Target, a DUF1659 domain-containing protein from Bacillaceae: MAYLANTRLSLTFITGYNEEGEPIFKVKSFNNIEPSTENEQLFSTAAALASLQKYDVEKIERSNTYELVN

Starting antibody Fv: VH: EVQLQESGPSLVKPSQTLSLTCSVTGVPIRNSLSNWIRKFPGNKFEYMGYILYNGNTLYNPSLKSRISFTRDTSKNQFYLKLNSVTTEDTATYYCAIPYGSIWGAGTTVTVSS VL: DVVMTQSPVSLPVSLGDQASISCRSSQSFNSDILLQLLHWFLQKPGQSPKLLIYKVSELESGVPDRFSGSGSGTDFTFKISRVEAEDLGVYFCFQMAFVPYTFGGGTKLEIK

This is the structural model for those sequences.
């Protein structure tokens, strides 16, 4: 059986472009997310956090880690 | 320089739909929170909701059945529609980006017969 | 909804006084992430709101350092070390930590 052990929130920002016009990405991650947090609330929190910075947001991601137990 | 300006009717009759436009200059809206907030008589603010860079919306539950937001990133505008208005919707309506660091001048909308 | 309760509702002052405004949340800002999502605004008569403090304690660009913010958990405080005439108006706290986002009821700073 498995249970949700950890949730990570990751925000990917575009911080610039290289000489070839390709975006340069920077990821900011938050590991202390209450695992039971609903996606709508988590996305809203992420959107609010992203709004405090000047860089364009490429994506907002949730990553769940499940611990397998016997 | 970043500026926001609300536009739309100043008087709306009960049961009609209120439509407002926020025009943004100086920064593109495509990567920002685009917010609507209203202020009632008596200095009470109500956050109405946002539309995001990807078009996703969040509405205050008190308005969810009556409200919709859209945007046109090519015109750098975002929009509010509020259906079935009553006199309780009389307020000054503001647009703001991103977390409320920049507000429009506000537009006063009166709902009256 | 999370209720943000401001006190006092009205704060009469003389110019040069220190002013202190409280904002209490019905739900705790119990992480460093959530503490980034409490802000303070001033609305002067006939003007749109102006952001003064964001992230509880950070001054917005161009805001004088006589303004300050602090707090954690459920209790947040906004202070003016020496009130000037240009500071008069209604102060609001605003939270973006809990959906829906909510404002405090406001504190009117006015001449005694």

The site centres on a helical stretch of the target from Glu40 to Leu52, flanked by strand residues such as Phe30 and by a loop bearing Asp56 and Val57. Antibody residues carry the prefix H: (heavy) or L: (light), target residues carry none, and numbering runs sequentially along each chain. All structures and effects on binding are model predictions, with no experiment behind them. Each variant is compared with the parent sequence, the best design up to that point.

## Variant 1: H:Asn31Arg and H:Pro98Tyr

In the starting design, H:Asn31 of CDR-H1 hydrogen-bonds to Asp56, and H:Pro98 of CDR-H3 rests against Ser51. Mutating both leaves computed binding essentially unchanged, so the parent stays. The arginine touches Asp56 without a hydrogen bond, the tyrosine only grazes Ser51 and Gln53, and L:Val99 loses its backbone bond to Gln41. Placing a positive charge beside the aspartate brings no evident benefit in this pairing.

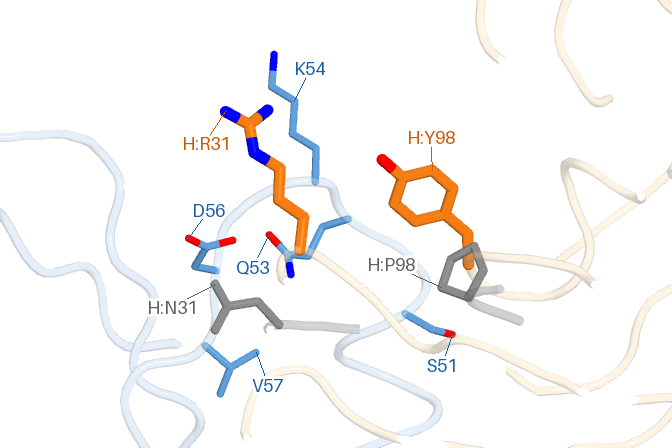
H:Asn31Arg and H:Pro98Tyr near Ser51, Gln53 and Asp56, with old side chains gray, new ones orange and target residues blue. The close-ups each come from a single predicted structure, whose polar contacts are dashed; a bond that most other predictions lack is treated as absent in the text.

## Variant 2: H:Asn56Asp and L:Leu37Ile

H:Asn56 of CDR-H2 brushes Phe43, while L:Leu37 of CDR-L1 lies against Ala48 and Leu49. The variant ranks lower and is discarded. It cannot be placed reliably on the target, so its contacts offer no explanation. Either the added charge or isoleucine's branching close to the backbone could be responsible.

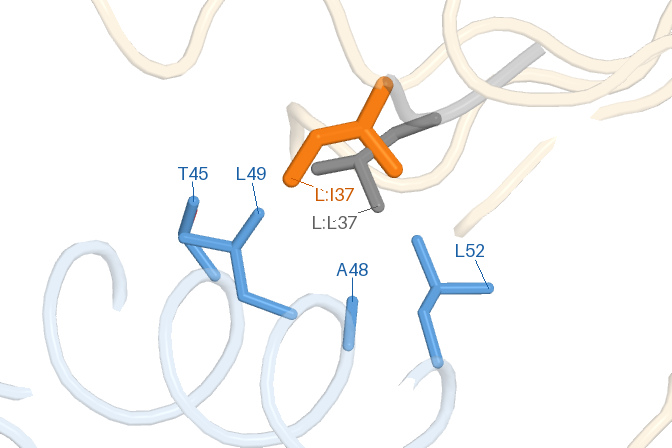
L:Leu37Ile with Thr45, Ala48, Leu49 and Leu52.

## Variant 3: L:Gln36Ala and L:Phe98Pro

L:Gln36 of CDR-L1 leans on Leu49, and L:Phe98 of CDR-L3 has marginal contact with Gln41. Computed binding falls sharply, and neither mutation is kept. Again the binding arrangement is uncertain. Alanine may leave Leu49 less covered, while proline may distort a loop whose neighbouring backbone groups hydrogen-bond to Gln41.

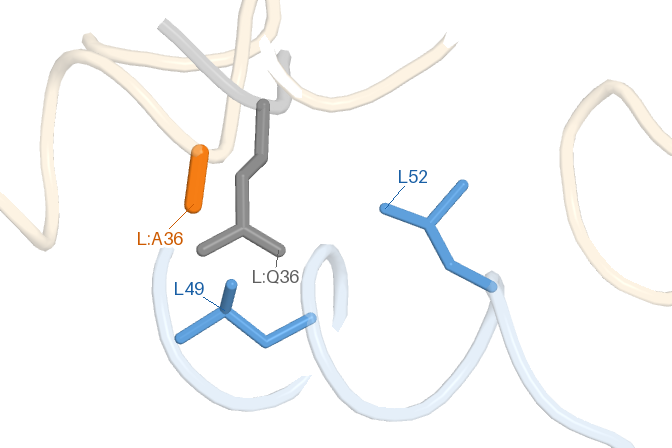
L:Gln36Ala beside Leu49 and Leu52.

## Variant 4: H:Pro98Tyr and H:Tyr99Leu

These adjacent CDR-H3 residues both touch Ser51, and H:Tyr99 also covers Leu52. The variant ranks level with the parent, which is retained. H:Tyr98 meets Lys54, while H:Leu99 keeps only a faint contact with Ser51. Elsewhere, L:His39 reaches Leu52, and L:Ile33 reaches Thr45 and the target's Ile33, possibly offsetting what the heavy chain gives up.

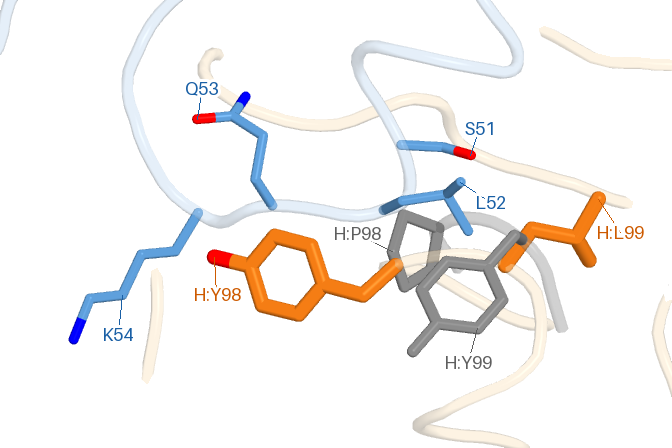
H:Pro98Tyr and H:Tyr99Leu alongside Ser51, Leu52, Gln53 and Lys54.

## Variant 5: H:Pro98Asn and L:Val99Ile

H:Pro98 sits against Ser51, and L:Val99 of CDR-L3 engages Gln41 through a backbone hydrogen bond. This pair is predicted to strengthen binding greatly, and the variant becomes the parent sequence. H:Asn98 maintains the Ser51 contact. L:Ile99 preserves the backbone bond and adds packing against Glu40 and Gln41, while H:Leu58 also reaches Glu40. Isoleucine's extra carbon plausibly covers the aliphatic parts of these polar side chains, although the asparagine may contribute too.

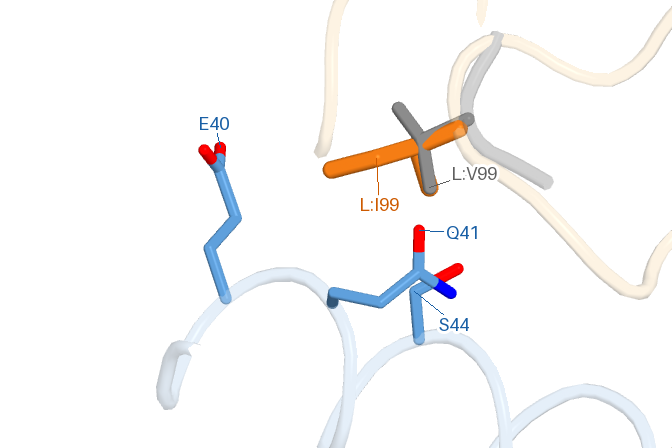
L:Val99Ile next to Glu40, Gln41 and Ser44.

## Variant 6: H:Asn31Ser and L:Tyr101Trp

Both original residues make hydrogen bonds, H:Asn31 to Asp56 and L:Tyr101 of CDR-L3 to the side chain and backbone of Ser44. Computed binding goes up, and both mutations are carried forward. The smaller serine still bonds to Asp56. Tryptophan gives up the bonds to Ser44 and instead lies over Ser44 and Ala48, while L:Leu37 loses Leu49. These small helix residues may leave room for a broad ring, though the gain cannot be assigned to tryptophan alone.

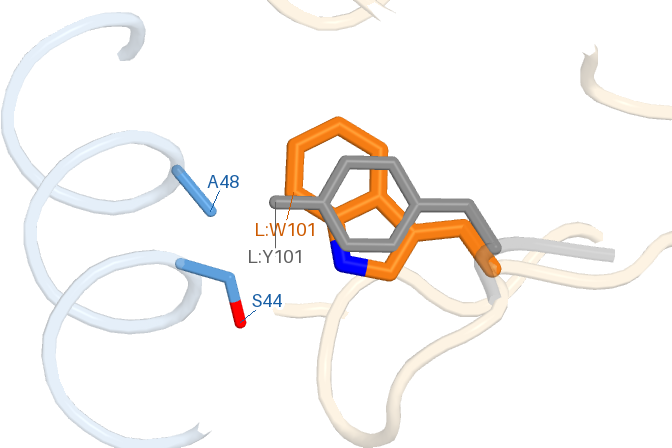
L:Tyr101Trp with Ser44 and Ala48.

## Variant 7: L:Ile33Leu and L:Leu37Phe

Within CDR-L1, L:Ile33 bridges Phe30 and Leu49, and L:Leu37 now touches Ala48. The variant is predicted to bind more weakly and is set aside. L:Leu33 adds Thr45, and L:Phe37 spreads across Thr45, Ala48, Leu49 and Leu52. However, H:Leu58 loses Glu40, L:Gln36 loses Leu49, and L:Trp101 exchanges packing against Ser44 for a hydrogen bond. The ring may gain its contacts by displacing its neighbours.

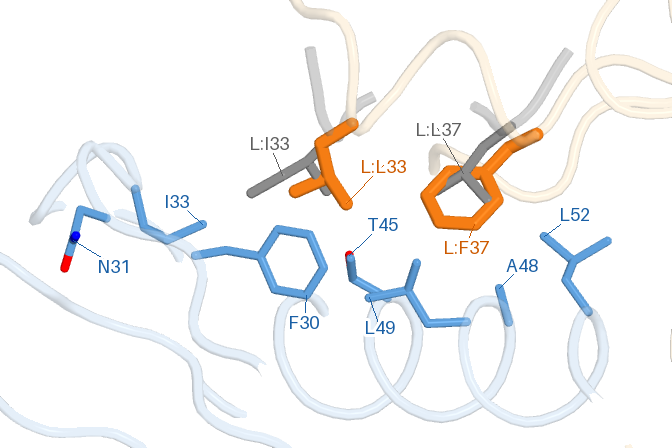
L:Ile33Leu and L:Leu37Phe amid Phe30, Thr45, Ala48, Leu49 and Leu52.

## Variant 8: H:Leu52Met and L:Ile33Phe

H:Leu52 of CDR-H2 covers Phe43 and Ala47, while L:Ile33 meets Phe30 and Leu49. The ranking hardly moves, and the parent stands. Methionine reproduces the leucine's contacts, phenylalanine extends to Thr45 and the target's Ile33, and L:Leu37 regains Leu49. Both positions seem to accept other hydrophobic residues, but the wider contact brings no net predicted gain.

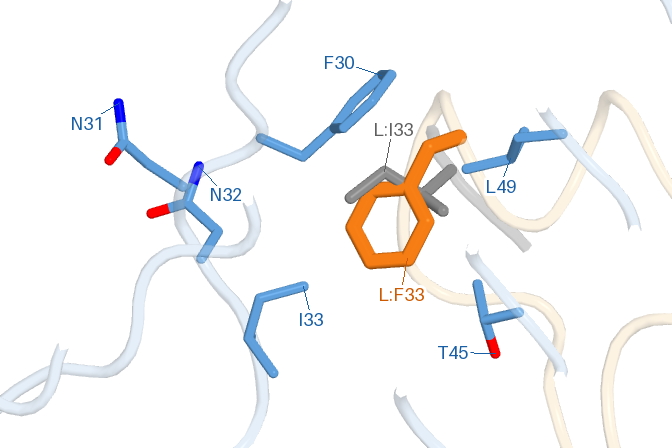
L:Ile33Phe near the target's Phe30, Ile33, Thr45 and Leu49.

## Variant 9: L:Gln36Trp and L:Ile99His

L:Gln36 contacts Leu49, and L:Ile99 lies along Glu40, Gln41 and Ser44. Together the mutations are predicted to weaken binding, so they are dropped. The tryptophan adds Phe30, and the histidine retains isoleucine's partners and backbone bond. L:Trp101 again switches from packing against Ser44 to hydrogen-bonding with it. The contacts do not clearly explain the decline, though a flat, polar histidine may fit less snugly than isoleucine.

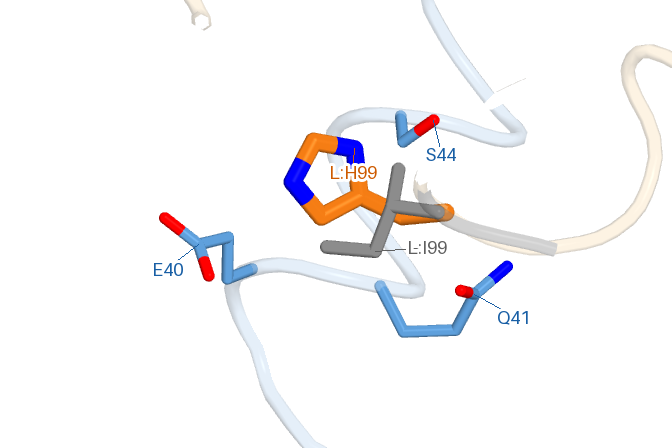
L:Ile99His beside Glu40, Gln41 and Ser44.

## Variant 10: H:Leu33Ile and L:Ile99Met

H:Leu33 of CDR-H1 rests on Ser51, and L:Ile99 covers Glu40, Gln41 and Ser44. This variant ranks far lower and is not retained. H:Ile33 adds Ala47, but H:Leu52 loses that residue and H:Ser31 loses its bond to Asp56. Methionine keeps the Gln41 backbone bond but packs only against Ser44, and H:Leu58 leaves Glu40. The losses span both ends of the site, so either mutation could be involved.

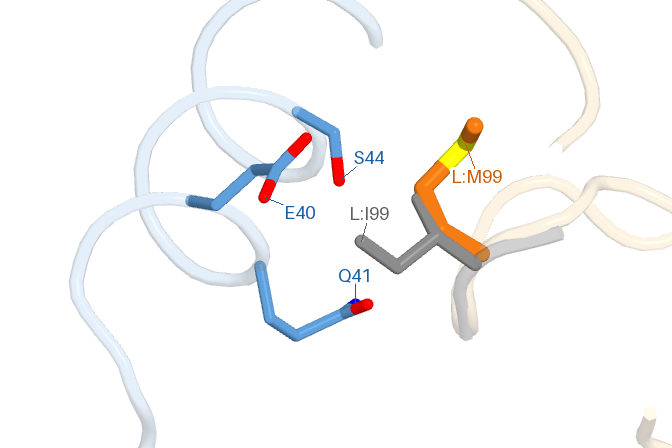
L:Ile99Met with Glu40, Gln41 and Ser44.

## Variant 11: H:Tyr53Asn and L:Leu37Ile

H:Tyr53 of CDR-H2 lies against Val57, and L:Leu37 against Ala48. Computed binding drops steeply, leaving the parent in place. Asparagine only skims Asp56 and Val57, isoleucine keeps Ala48, and H:Leu58 loses Glu40. Removing aromatic cover from the valine is a plausible cost, but L:Leu37Ile also appears in the lower-ranking variant 2 and may share responsibility.

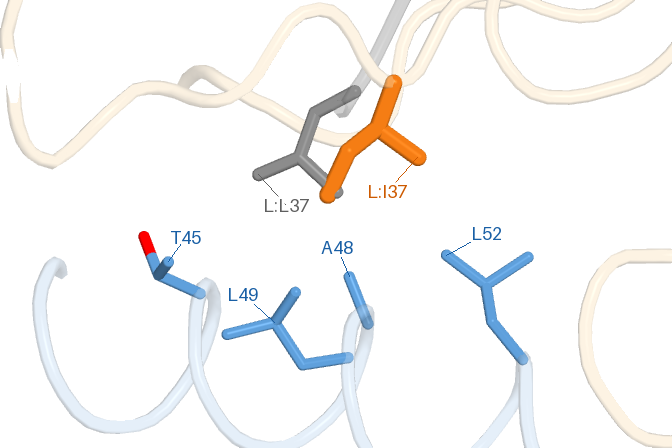
L:Leu37Ile facing Thr45, Ala48, Leu49 and Leu52.

## Variant 12: H:Asn98Tyr and L:Trp101Tyr

H:Asn98 touches Ser51, and L:Trp101 spans Ser44 and Ala48. The variant is predicted to bind much more weakly, and both parent residues stay. H:Tyr98 trades Ser51 for Lys54, and H:Ser31 loses its Asp56 bond. L:Tyr101 recovers the original hydrogen bonds to Ser44 but lacks tryptophan's packing. The result is consistent with ring coverage mattering more than those bonds, although the loss of H:Asn98 could also account for it.

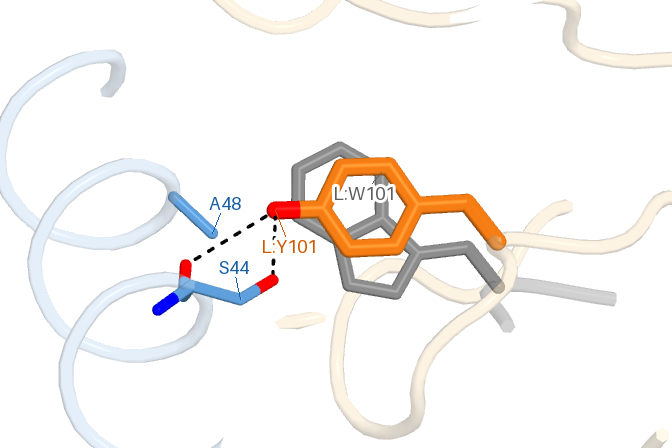
L:Trp101Tyr next to Ser44 and Ala48.

## Variant 13: H:Tyr50Trp and H:Leu52Pro

Both CDR-H2 residues touch Ala47, and H:Leu52 also meets Phe43. Predicted binding holds steady, and the parent is unchanged. Tryptophan spreads over Phe43, Ser44 and Ala47, while proline keeps only Phe43, which H:Tyr53 now also reaches. The H:Ser31 bond to Asp56 disappears. The larger ring may compensate for the smaller neighbour, redistributing coverage of the same patch.

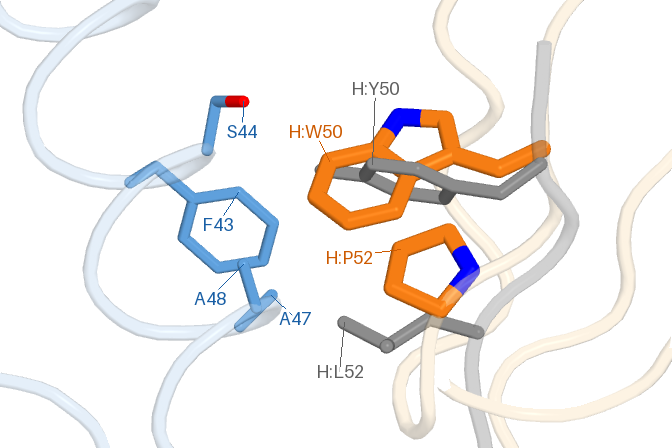
H:Tyr50Trp and H:Leu52Pro with Phe43, Ser44, Ala47 and Ala48.

## Variant 14: H:Asn54Asp and L:Ile33Met

H:Asn54 of CDR-H2 has no persistent contact with the target, while L:Ile33 bridges Phe30 and Leu49. The variant ranks higher and becomes the parent sequence. Aspartate just brushes Phe43. Methionine adds Thr45 and the target's Ile33, and L:Leu37 regains Leu49. Phenylalanine reaches the same residues in variant 8 without a gain, so reach alone is not the explanation. Methionine's flexibility may allow a better fit, or the aspartate may help in a way the contacts do not reveal.

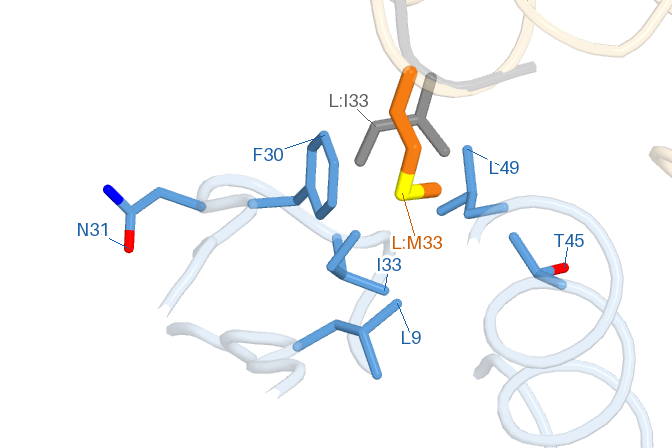
L:Ile33Met among the target's Leu9, Phe30, Ile33, Thr45 and Leu49.

## Variant 15: H:Leu33Met and L:Ile99Met

H:Leu33 contacts Ser51, and L:Ile99 lines Glu40, Gln41 and Ser44. Computed binding is about the same, so neither mutation is adopted. H:Met33 adds Ala47, L:Met99 keeps only the Gln41 backbone bond, and L:Ala97 gains a backbone bond to Thr45. H:Ser31 loses its Asp56 bond and H:Tyr99 loses Ser51. Since L:Ile99Met is tolerated here, the decline in variant 10 may owe more to H:Leu33Ile, although the parents differ.

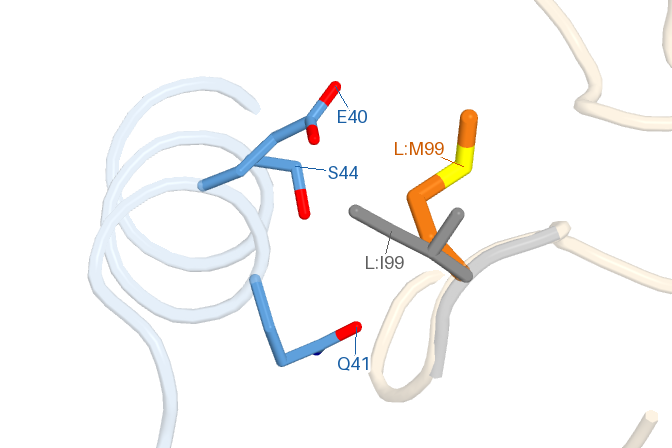
L:Ile99Met alongside Glu40, Gln41 and Ser44.

## Variant 16: H:Asp54Gln and L:Leu37Gln

H:Asp54 grazes Phe43, and L:Leu37 sits against Ala48 and Leu49. These mutations are predicted to weaken binding substantially and are rejected. H:Gln54 lightly touches Val57, L:Gln37 loses Leu49, and L:Ile99 loses Ser44, though CDR-H2 gains contacts with Phe43, Ser44 and Ala50. A polar amide probably suits the nonpolar Ala48 and Leu49 poorly, but removing the aspartate may also matter.

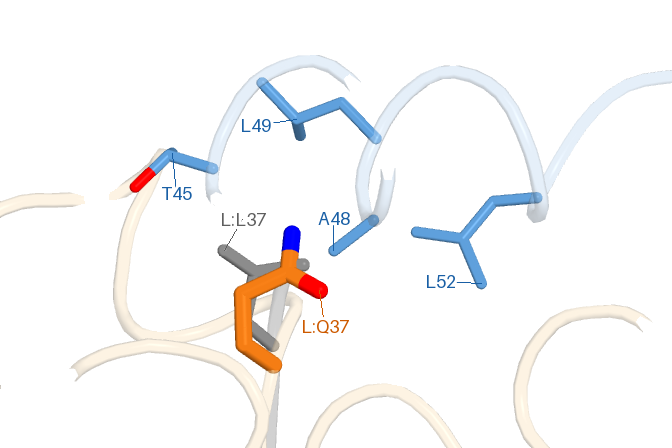
L:Leu37Gln near Thr45, Ala48, Leu49 and Leu52.

## The final design

Variant 14 is the best design overall: VH: EVQLQESGPSLVKPSQTLSLTCSVTGVPIRSSLSNWIRKFPGNKFEYMGYILYDGNTLYNPSLKSRISFTRDTSKNQFYLKLNSVTTEDTATYYCAINYGSIWGAGTTVTVSS VL: DVVMTQSPVSLPVSLGDQASISCRSSQSFNSDMLLQLLHWFLQKPGQSPKLLIYKVSELESGVPDRFSGSGSGTDFTFKISRVEAEDLGVYFCFQMAFIPWTFGGGTKLEIK

It carries H:Asn31Ser, H:Asn54Asp, H:Pro98Asn, L:Ile33Met, L:Val99Ile and L:Tyr101Trp. Its interface is modelled with confidence, and it is predicted to bind much more tightly than the starting antibody.

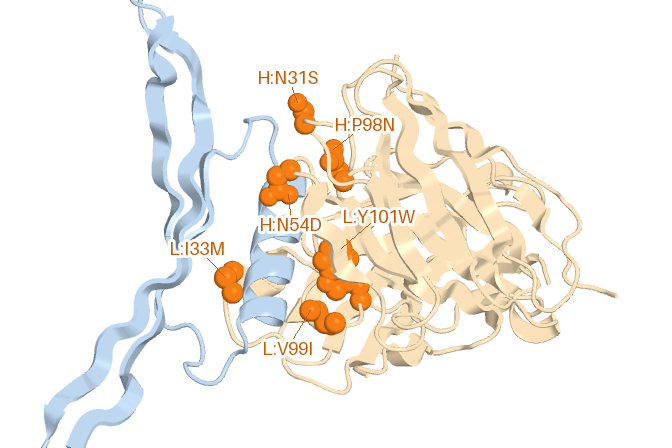
The final complex, with the target pale blue, the antibody pale orange and the side chains that differ from the start as orange spheres.

## What the target asks of a binder

The predictions favor well-fitted, largely nonpolar coverage of the helix, although paired mutations leave individual contributions uncertain. On the light chain, this means isoleucine at L:99 over Glu40 and Gln41, a broad tryptophan at L:101 over Ser44 and Ala48, and a flexible methionine at L:33 reaching Phe30, Ile33, Thr45 and Leu49. The CDR-L3 backbone supplies hydrogen bonds to Gln41. L:Leu37 and L:Gln36 are best preserved, since every variant altering either ranks lower.

On the heavy chain, the predictions favor a small hydrogen-bond donor at H:31 for Asp56, a compact asparagine at H:98 beside Ser51, and an aromatic ring at H:53 against Val57. H:50 and H:52 cover Phe43 and Ala47 and accept several hydrophobic combinations. Aspartate is preferred at H:54, for reasons that remain unclear.

The changes to avoid are branched, aromatic or polar replacements of L:Leu37, proline at L:98, isoleucine at H:33, and tyrosine in place of both H:Asn98 and L:Trp101. Added bulk deserves particular care, because a side chain can touch more of this target without improving predicted binding.